Side-chain changes in a minibinder against a DUF5067 domain

The target is a DUF5067 domain-containing protein from Companilactobacillus.

Target sequence: MIKDANGDPALLVKYNYTNKTQNNEVPQKVQNTAIMIKQDGQQLNPTSATGDYTTIINNSNTGQVQPGKNFDGALIVKVKNTDSEITMYFKNIQTNEWLDTTQPLKLK

Starting binder sequence: MSYFEEVAKELEKRFDVKVTYKDHPGEGKVEVKAKRKDGEEIEAVVKYEKGEFAVSFQGKDDLSTASSFAWSLFSLALSLAQRR

Modelled complex:
Amino acid sequence: MIKDANGDPALLVKYNYTNKTQNNEVPQKVQNTAIMIKQDGQQLNPTSATGDYTTIINNSNTGQVQPGKNFDGALIVKVKNTDSEITMYFKNIQTNEWLDTTQPLKLK
Amino acid sequence: MSYFEEVAKELEKRFDVKVTYKDHPGEGKVEVKAKRKDGEEIEAVVKYEKGEFAVSFQGKDDLSTASSFAWSLFSLALSLAQRR
Repeated sequence: MIKDANGDPALLVKYNYTNKTQNNEVPQKVQNTAIMIKQDGQQLNPTSATGDYTTIINNSNTGQVQPGKNFDGALIVKVKNTDSEITMYFKNIQTNEWLDTTQPLKLK
Repeated sequence: MSYFEEVAKELEKRFDVKVTYKDHPGEGKVEVKAKRKDGEEIEAVVKYEKGEFAVSFQGKDDLSTASSFAWSLFSLALSLAQRR
């Protein structure tokens, strides 16, 4: 866990993605429409970081990943507390169906 | 059966992969890897002493589908790191 730009606890997940599909991928679109993050039954909201994380988060908010390209990105959300588990839900954007991959992330 | 083994077994069945892990206490990290039948590998790394969480993945899947699998690996890596 890190602190966001307001000093609040936040979950930052950095990722490296290599796009071997034939389609252009837009991380912001995926993060906004195909990923849902909940804690204690409430959806968590994106937040801002400071310092060294700002660039990688901006890349995810504004970038694209062409076929064959590699991408370093991140997502950051403000958590409600540091005790309760976090669940992520993902949607397949081709079928518009939510995937059954809701393994909880235990913070403690 | 431990929490790791239960979740890893479900991932292996659902995604048709083989899941392995390696604990690196000297570096303060845990690595969890999944290998697909076609040789494609996805890795999650938790560096618990630095408070950093990182996932790397690649493959034929779109970003959303790949992320869902990578998140599951990340959850396993974090659960192993928290046992320490």

All structures and binding effects described here are predicted by computation, not measured in a laboratory.

In silico, the p.Phe53Ile variant's affinity improves over that of the starting design. Phe53, on the binder's fourth strand, only grazes the target. Ile53 rests against target Leu11, and its backbone hydrogen-bonds with that of target Leu12 and Lys14. A smaller, β-branched side chain suits a strand and probably lets the two backbones pair. This variant becomes the incumbent, the design on which subsequent mutations are made.

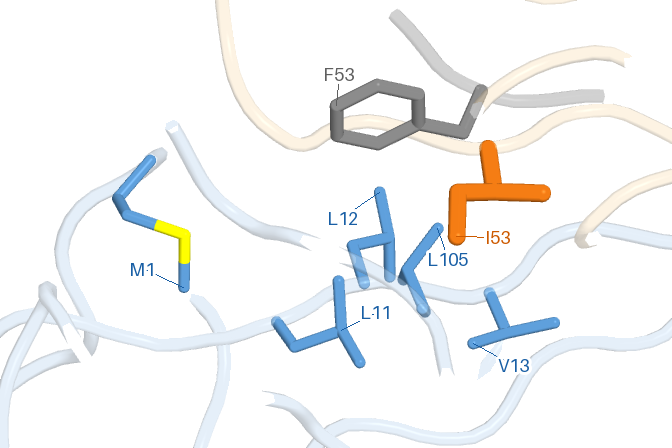
The p.Phe53Ile site, with the old side chain in gray, the new one in orange, and target residues including Leu11, Leu12 and Val13 in blue. In every panel, a dashed line is a polar contact in that particular model; the text follows the consensus of the predictions, so the two can differ.

The predicted outcome of p.Ser68His for engagement of the target is a loss. Ser68, in the binder's second helix, touches target Phe90 and hydrogen-bonds to target Thr101. With histidine there, the complex cannot be placed reliably, so the cause is uncertain. The incumbent stays.

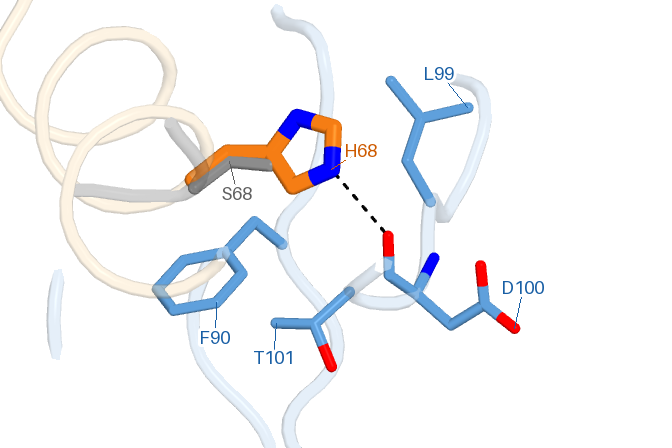
The p.Ser68His site with target Phe90, Leu99, Asp100 and Thr101.

Once p.Asp62Pro is introduced, binding is expected to decrease relative to the incumbent. Binder Asp62 lies against target Ile93 from the loop before the second helix. Proline may restrict this loop unfavorably, but the variant yields no dependable model to show it and is dropped.

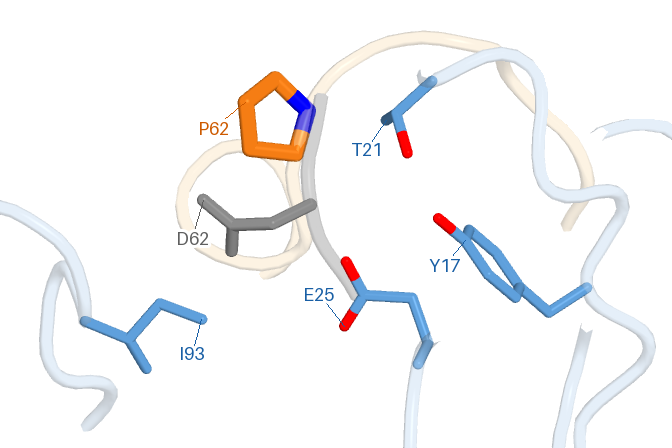
The p.Asp62Pro variant laid onto the earlier design's pose, with target Tyr17, Glu25 and Ile93.

On the matter of p.Arg14Tyr, p.Glu40Ile, p.Ile53Trp and p.Asp61Glu together, predicted binding suffers. In the incumbent, Arg14 and Glu40 only brush the target, while Ile53 and Asp61 make backbone hydrogen bonds to it. Bulky tryptophan might undo the strand pairing at binder position 53, but the variant's placement is uncertain and no single mutation can be blamed. None is kept.

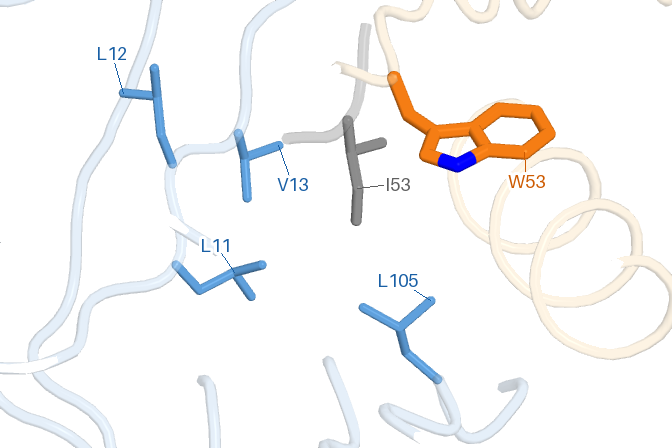
The p.Ile53Trp site with target Leu11, Leu12, Val13 and Leu105.

In this binder, p.Phe57Tyr reduces predicted binding. Phe57, on the fourth strand, packs against target Tyr15 and Tyr17 and pairs its backbone with target Asn16 and Thr18. Tyrosine adds only a hydroxyl, yet no trustworthy arrangement of the complex emerges to explain the loss. The incumbent is unchanged.

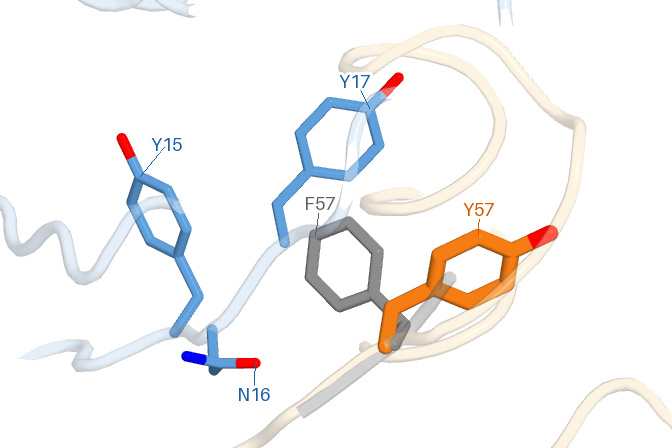
The p.Phe57Tyr site with target Tyr15, Asn16 and Tyr17.

The p.Ser67Phe variant is predicted to bind the target less tightly than the incumbent. Ser67, in the binder's second helix, touches target Phe90, whereas phenylalanine also reaches target Tyr15, Ile35 and Met88. This broader hydrophobic contact does not account for the decline, and the mutation is set aside.

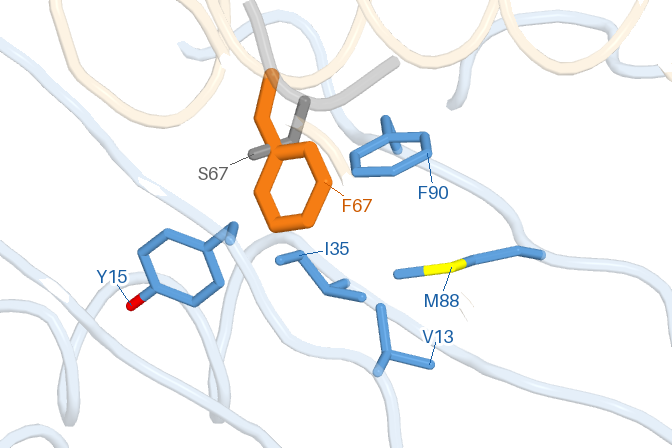
The p.Ser67Phe site with target Tyr15, Ile35, Met88 and Phe90.

In silico, the affinity of a variant combining p.Glu49Leu, p.Ile53Arg, p.Ser68Trp and p.Trp71Val declines steeply, and it is discarded. Binder Glu49 has no steady contact to lose, but helical Trp71 covers target Val13, Met88, Phe90 and Leu105, more than valine could span. Arginine also puts a charge where Ile53 meets target Leu11, and tryptophan adds bulk at binder position 68. Without a credible model of the complex, these remain possible causes only.

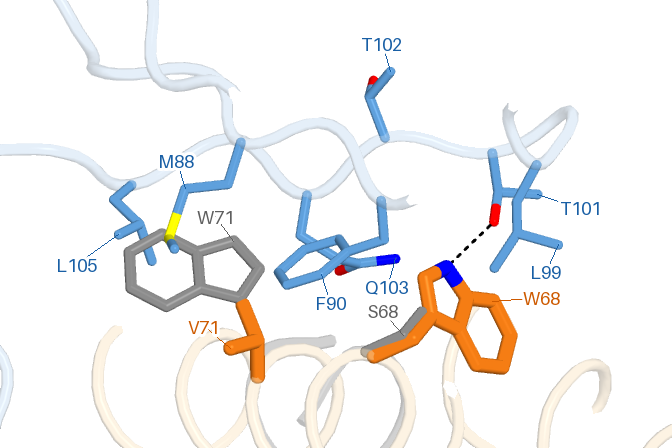
The p.Trp71Val and p.Ser68Trp sites with target Met88, Phe90, Thr101 and Leu105.

The predicted outcome of combining p.Arg14Lys, p.Phe57Tyr, p.Ser67Phe and p.Leu78Gln is an improvement. Lys14, in the binder's first helix, hydrogen-bonds to the backbone of target Asp100, whereas arginine only skimmed target Thr101. Gln78 trades packing against target Leu105 for a hydrogen bond to the backbone of target Lys106, and binder Tyr48 now meets that leucine. Phe67 reaches target Tyr15, Ile35 and Phe90, while Tyr57 retains only the backbone pairing with target Asn16.

The mutations at binder positions 57 and 67 each fared worse alone, so their effects appear to depend on the surrounding sequence. No one mutation can take the credit, and all four enter the new incumbent.

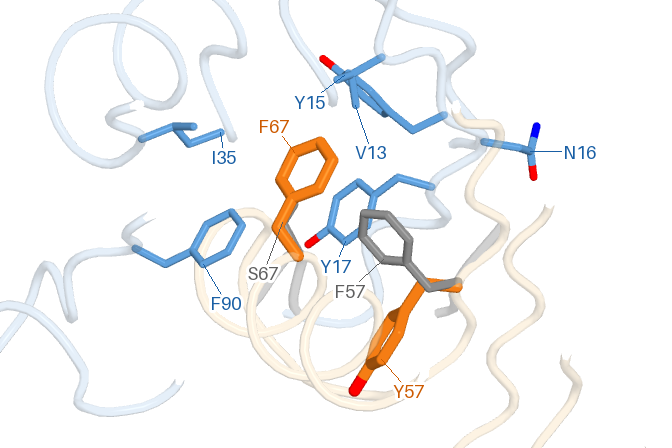
The p.Phe57Tyr and p.Ser67Phe sites with target Tyr15, Asn16, Tyr17, Ile35 and Phe90.

Once p.Phe67Val is introduced, binding is expected to stay about level with the incumbent. Valine keeps the contact with target Phe90 but no longer reaches target Tyr15 or Ile35. The ring's extra reach therefore seems dispensable here. The incumbent retains Phe67.

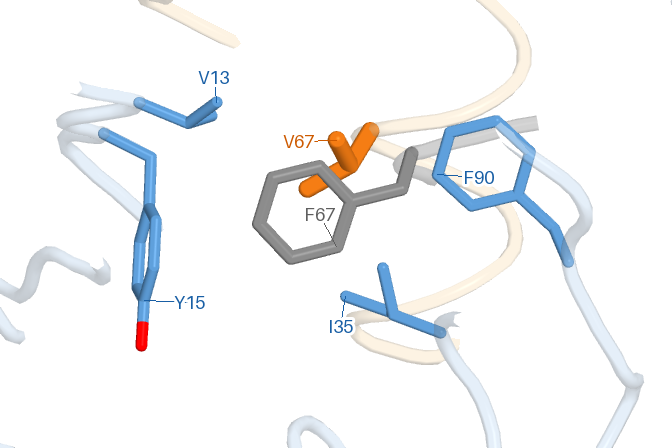
The p.Phe67Val site with target Tyr15, Ile35 and Phe90.

On the matter of p.Lys14His, predicted binding is essentially unaffected. The binder gives up its hydrogen bond to the backbone of target Asp100, and histidine leans on target Thr101 instead. The two interactions may be of similar worth, and lysine stays.

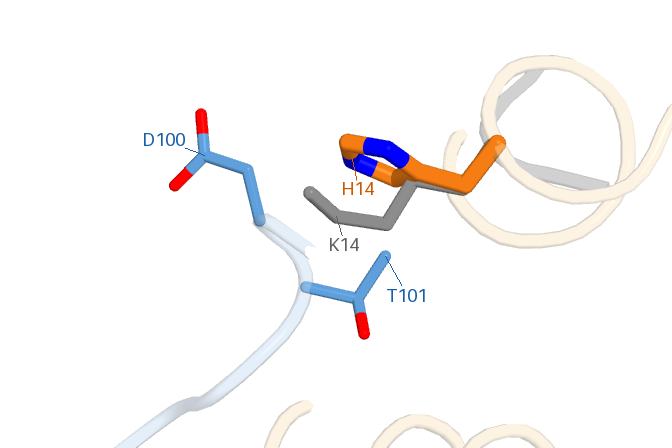
The p.Lys14His site with target Asp100 and Thr101.

In this binder, p.Phe67Leu boosts predicted binding. Leucine keeps target Tyr15 and Phe90 and relinquishes Ile35. Elsewhere, binder Ser64 gains a hydrogen bond to the backbone of target Ala34, and binder Trp71 and Gln78 pack against target Thr87 and Lys106, respectively. Leucine is hydrophobic and favors helices, and in this sequence it may let the second helix settle more closely. Leu67 is carried forward.

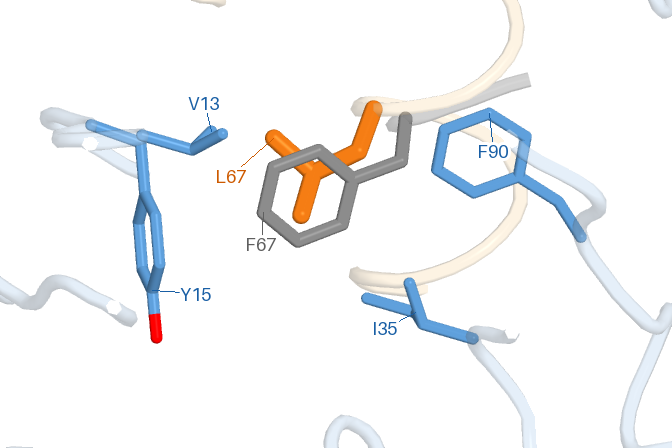
The p.Phe67Leu site with target Val13, Tyr15, Ile35 and Phe90.

The p.Leu67Asn variant is predicted to bind far less tightly than the incumbent and is not kept. Asparagine is close to leucine in size and touches the same target residues, Tyr15 and Phe90. Its amide, however, probably sheds water among these rings without finding hydrogen-bond partners, and asparagine is a poor helix former. Farther away, binder Lys50 loses its backbone pairing with target Ile2, although binder Tyr57 gains pairing with target Thr18.

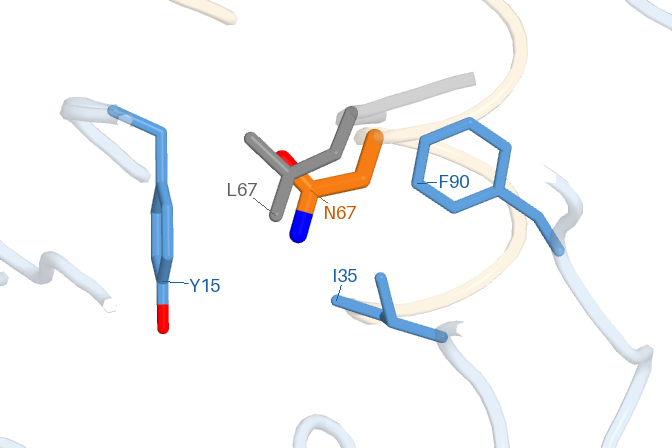
The p.Leu67Asn site with target Tyr15, Ile35 and Phe90.

In silico, the p.Gly51Ala variant's affinity falls well below the incumbent's. Gly51, in the loop before the binder's fourth strand, pairs its backbone with target Leu12, whereas alanine pairs with target Met1. Binder Lys50 loses its bonding to target Ile2, and binder Tyr48 loses hold of target Leu107. The turn probably needs a backbone shape that glycine adopts more readily than alanine. Glycine is retained.

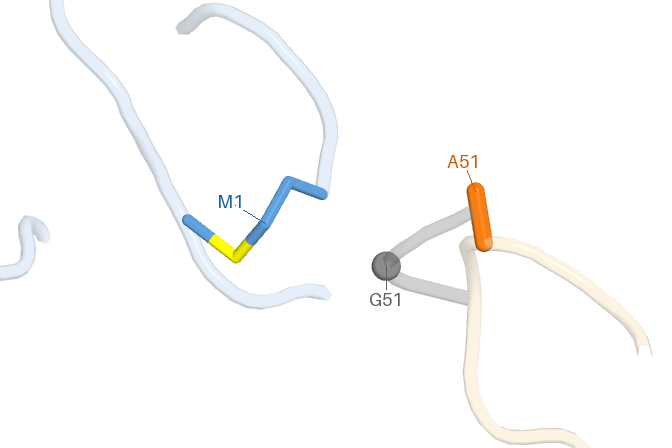
The p.Gly51Ala site with target Met1, the old binder laid onto the new pose.

The predicted outcome of p.Ser68His, made on the present incumbent, is an improvement. Histidine keeps the contact with target Phe90, adds Leu99, and replaces serine's hydrogen bond to target Thr101 with one to the backbone of Asp100. Binder Lys14 and Ser75 gain bonds to the backbone of target Thr101 and Gln103, respectively, while binder Ser64 and Trp71 lose theirs to the target backbone.

An imidazole ring can both pack and hydrogen-bond, which suits this border between hydrophobic side chains and exposed backbone. The same mutation was unfavorable earlier, so the benefit presumably depends on the intervening changes. His68 joins the incumbent.

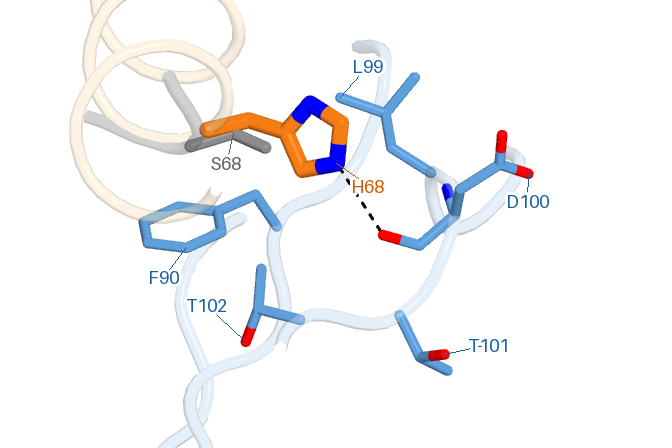
The p.Ser68His site with target Phe90, Leu99, Asp100, Thr101 and Thr102.

Once p.Asp61Val is introduced, binding is expected to decrease sharply. This binder loop residue keeps its backbone hydrogen bond to target Tyr17, but nearby Leu63 loses its own, and binder Lys14 lets go of target Thr101. Aspartate may help shape the approach to the second helix in a way valine cannot, though the contacts do not establish this. Asp61 stays.

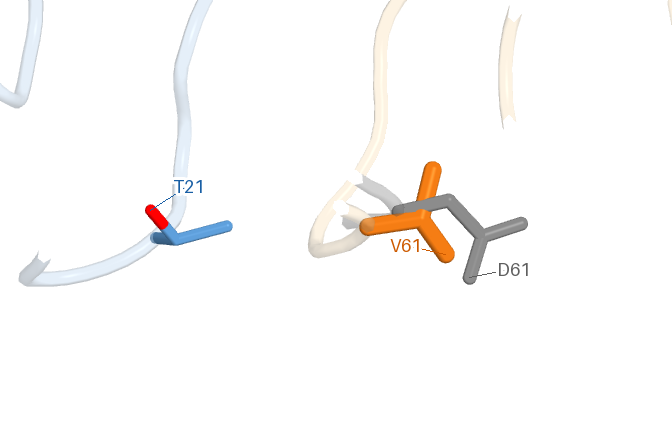
The p.Asp61Val site with target Thr21.

On the matter of p.Leu67Phe, predicted binding is little changed. Phenylalanine adds target Val13 and Ile35 to leucine's contacts with Tyr15 and Phe90, without evident benefit. Leucine's earlier advantage does not recur with binder His68 present, suggesting that the choice between these hydrophobic residues depends on their neighbors. The incumbent keeps Leu67.

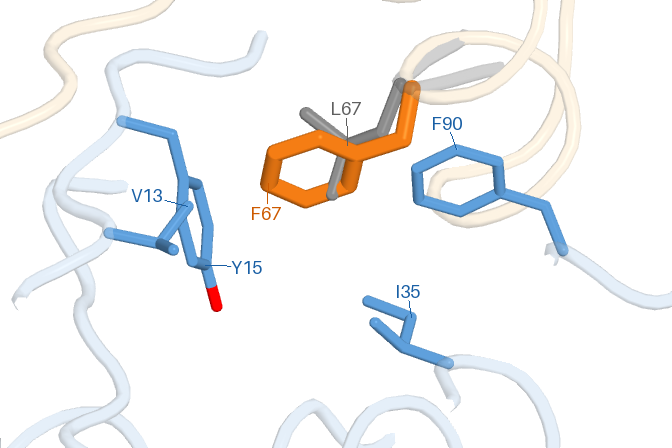
The p.Leu67Phe site with target Val13, Tyr15, Ile35 and Phe90.

In this binder, the combination of p.Lys14Glu, p.Tyr48Pro, p.Gln58Met and p.Trp71Met greatly reduces predicted binding. Glu14 loses the bond to target Thr101, and Pro48 abandons target Leu105 and Leu107. Met58 replaces a hydrogen bond to target Thr18 with packing against Thr18 and Lys20, while Met71 keeps tryptophan's partners except target Thr102. Binder Lys50 and Gly51 also lose their backbone pairing with the target. Proline may distort the third strand just ahead of them, but its effect is not isolated. None of the mutations is kept.

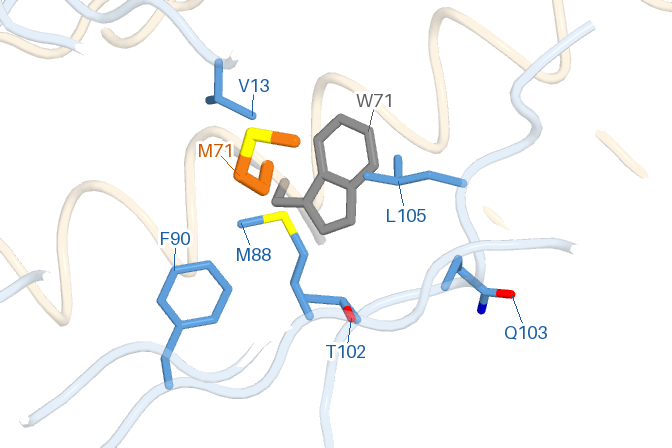
The p.Trp71Met site with target Met88, Phe90, Thr102 and Leu105.

The p.Ser75Asp variant is predicted to bind less tightly than the incumbent. Like serine, aspartate in this second-helix position touches target Gln103 and hydrogen-bonds to its backbone. It also reaches target Thr102, but binder Lys14 loses its bond to target Thr101. Partly burying a carboxylate may cost more than the added contact returns, and serine remains.

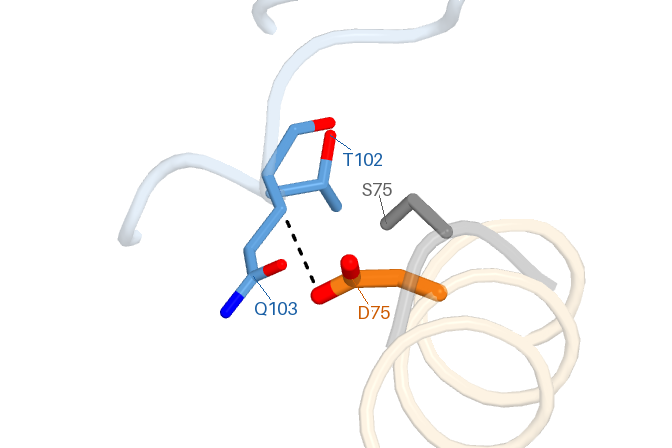
The p.Ser75Asp site with target Thr102 and Gln103.

In silico, the p.Ser75Thr variant's affinity is on par with the incumbent's. Threonine preserves the hydrogen bond to the backbone of target Gln103 and extends the packing to target Pro104 and Leu105. A small, neutral hydroxyl side chain seems sufficient here, and the mutation is not adopted.

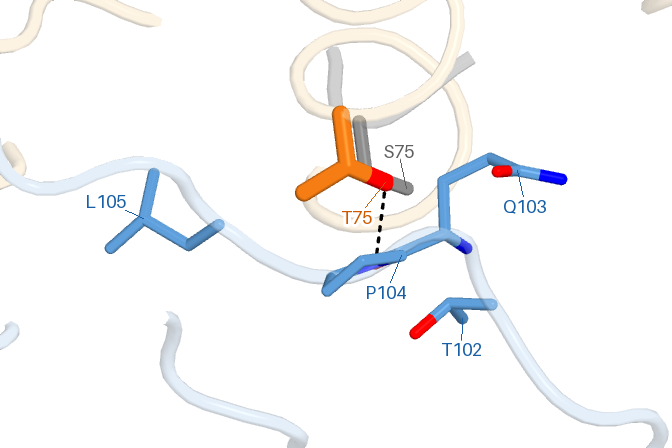
The p.Ser75Thr site with target Thr102, Gln103, Pro104 and Leu105.

The best design overall carries p.Arg14Lys, p.Phe53Ile, p.Phe57Tyr, p.Ser67Leu, p.Ser68His and p.Leu78Gln. It is predicted to bind far better than the starting design, with a confidently modelled interface.

Final binder sequence: MSYFEEVAKELEKKFDVKVTYKDHPGEGKVEVKAKRKDGEEIEAVVKYEKGEIAVSYQGKDDLSTALHFAWSLFSLAQSLAQRR

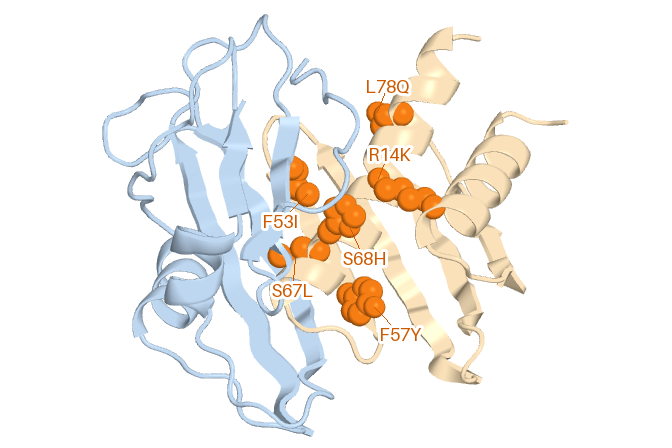
The final complex, with the target in pale blue, the binder in pale orange, and side chains that differ from the start as orange spheres.

For this target, the predictions favor a binder that pairs a strand with target Leu12 to Asn16 and lays a helix over the hydrophobic surface around target Tyr15, Met88, Phe90 and Leu105. On the strand side, they favor glycine in the turn at binder position 51 and compact, branched isoleucine at 53. Binder Tyr48 covers target Leu105 and Leu107, and Asp61 and Asp62 fare better than the replacements tried in their loop.

On the binder's helix, Leu63 sits against target Tyr15, Tyr17, Pro27 and Val30. The predictions favor a hydrophobic residue at 67, with leucine matching or beating phenylalanine, histidine at 68 once the other retained mutations are present, and serine or threonine at 75. Trp71 provides broad hydrophobic cover, although it is replaced only alongside other mutations. In the first helix, lysine and histidine serve about equally at 14.

The predictions disfavor alanine at binder position 51, valine at 61, proline at 62, asparagine at 67 and aspartate at 75. Extra contact alone does not reliably improve predicted binding, and a mutation that is unfavorable in one sequence can be favorable in another.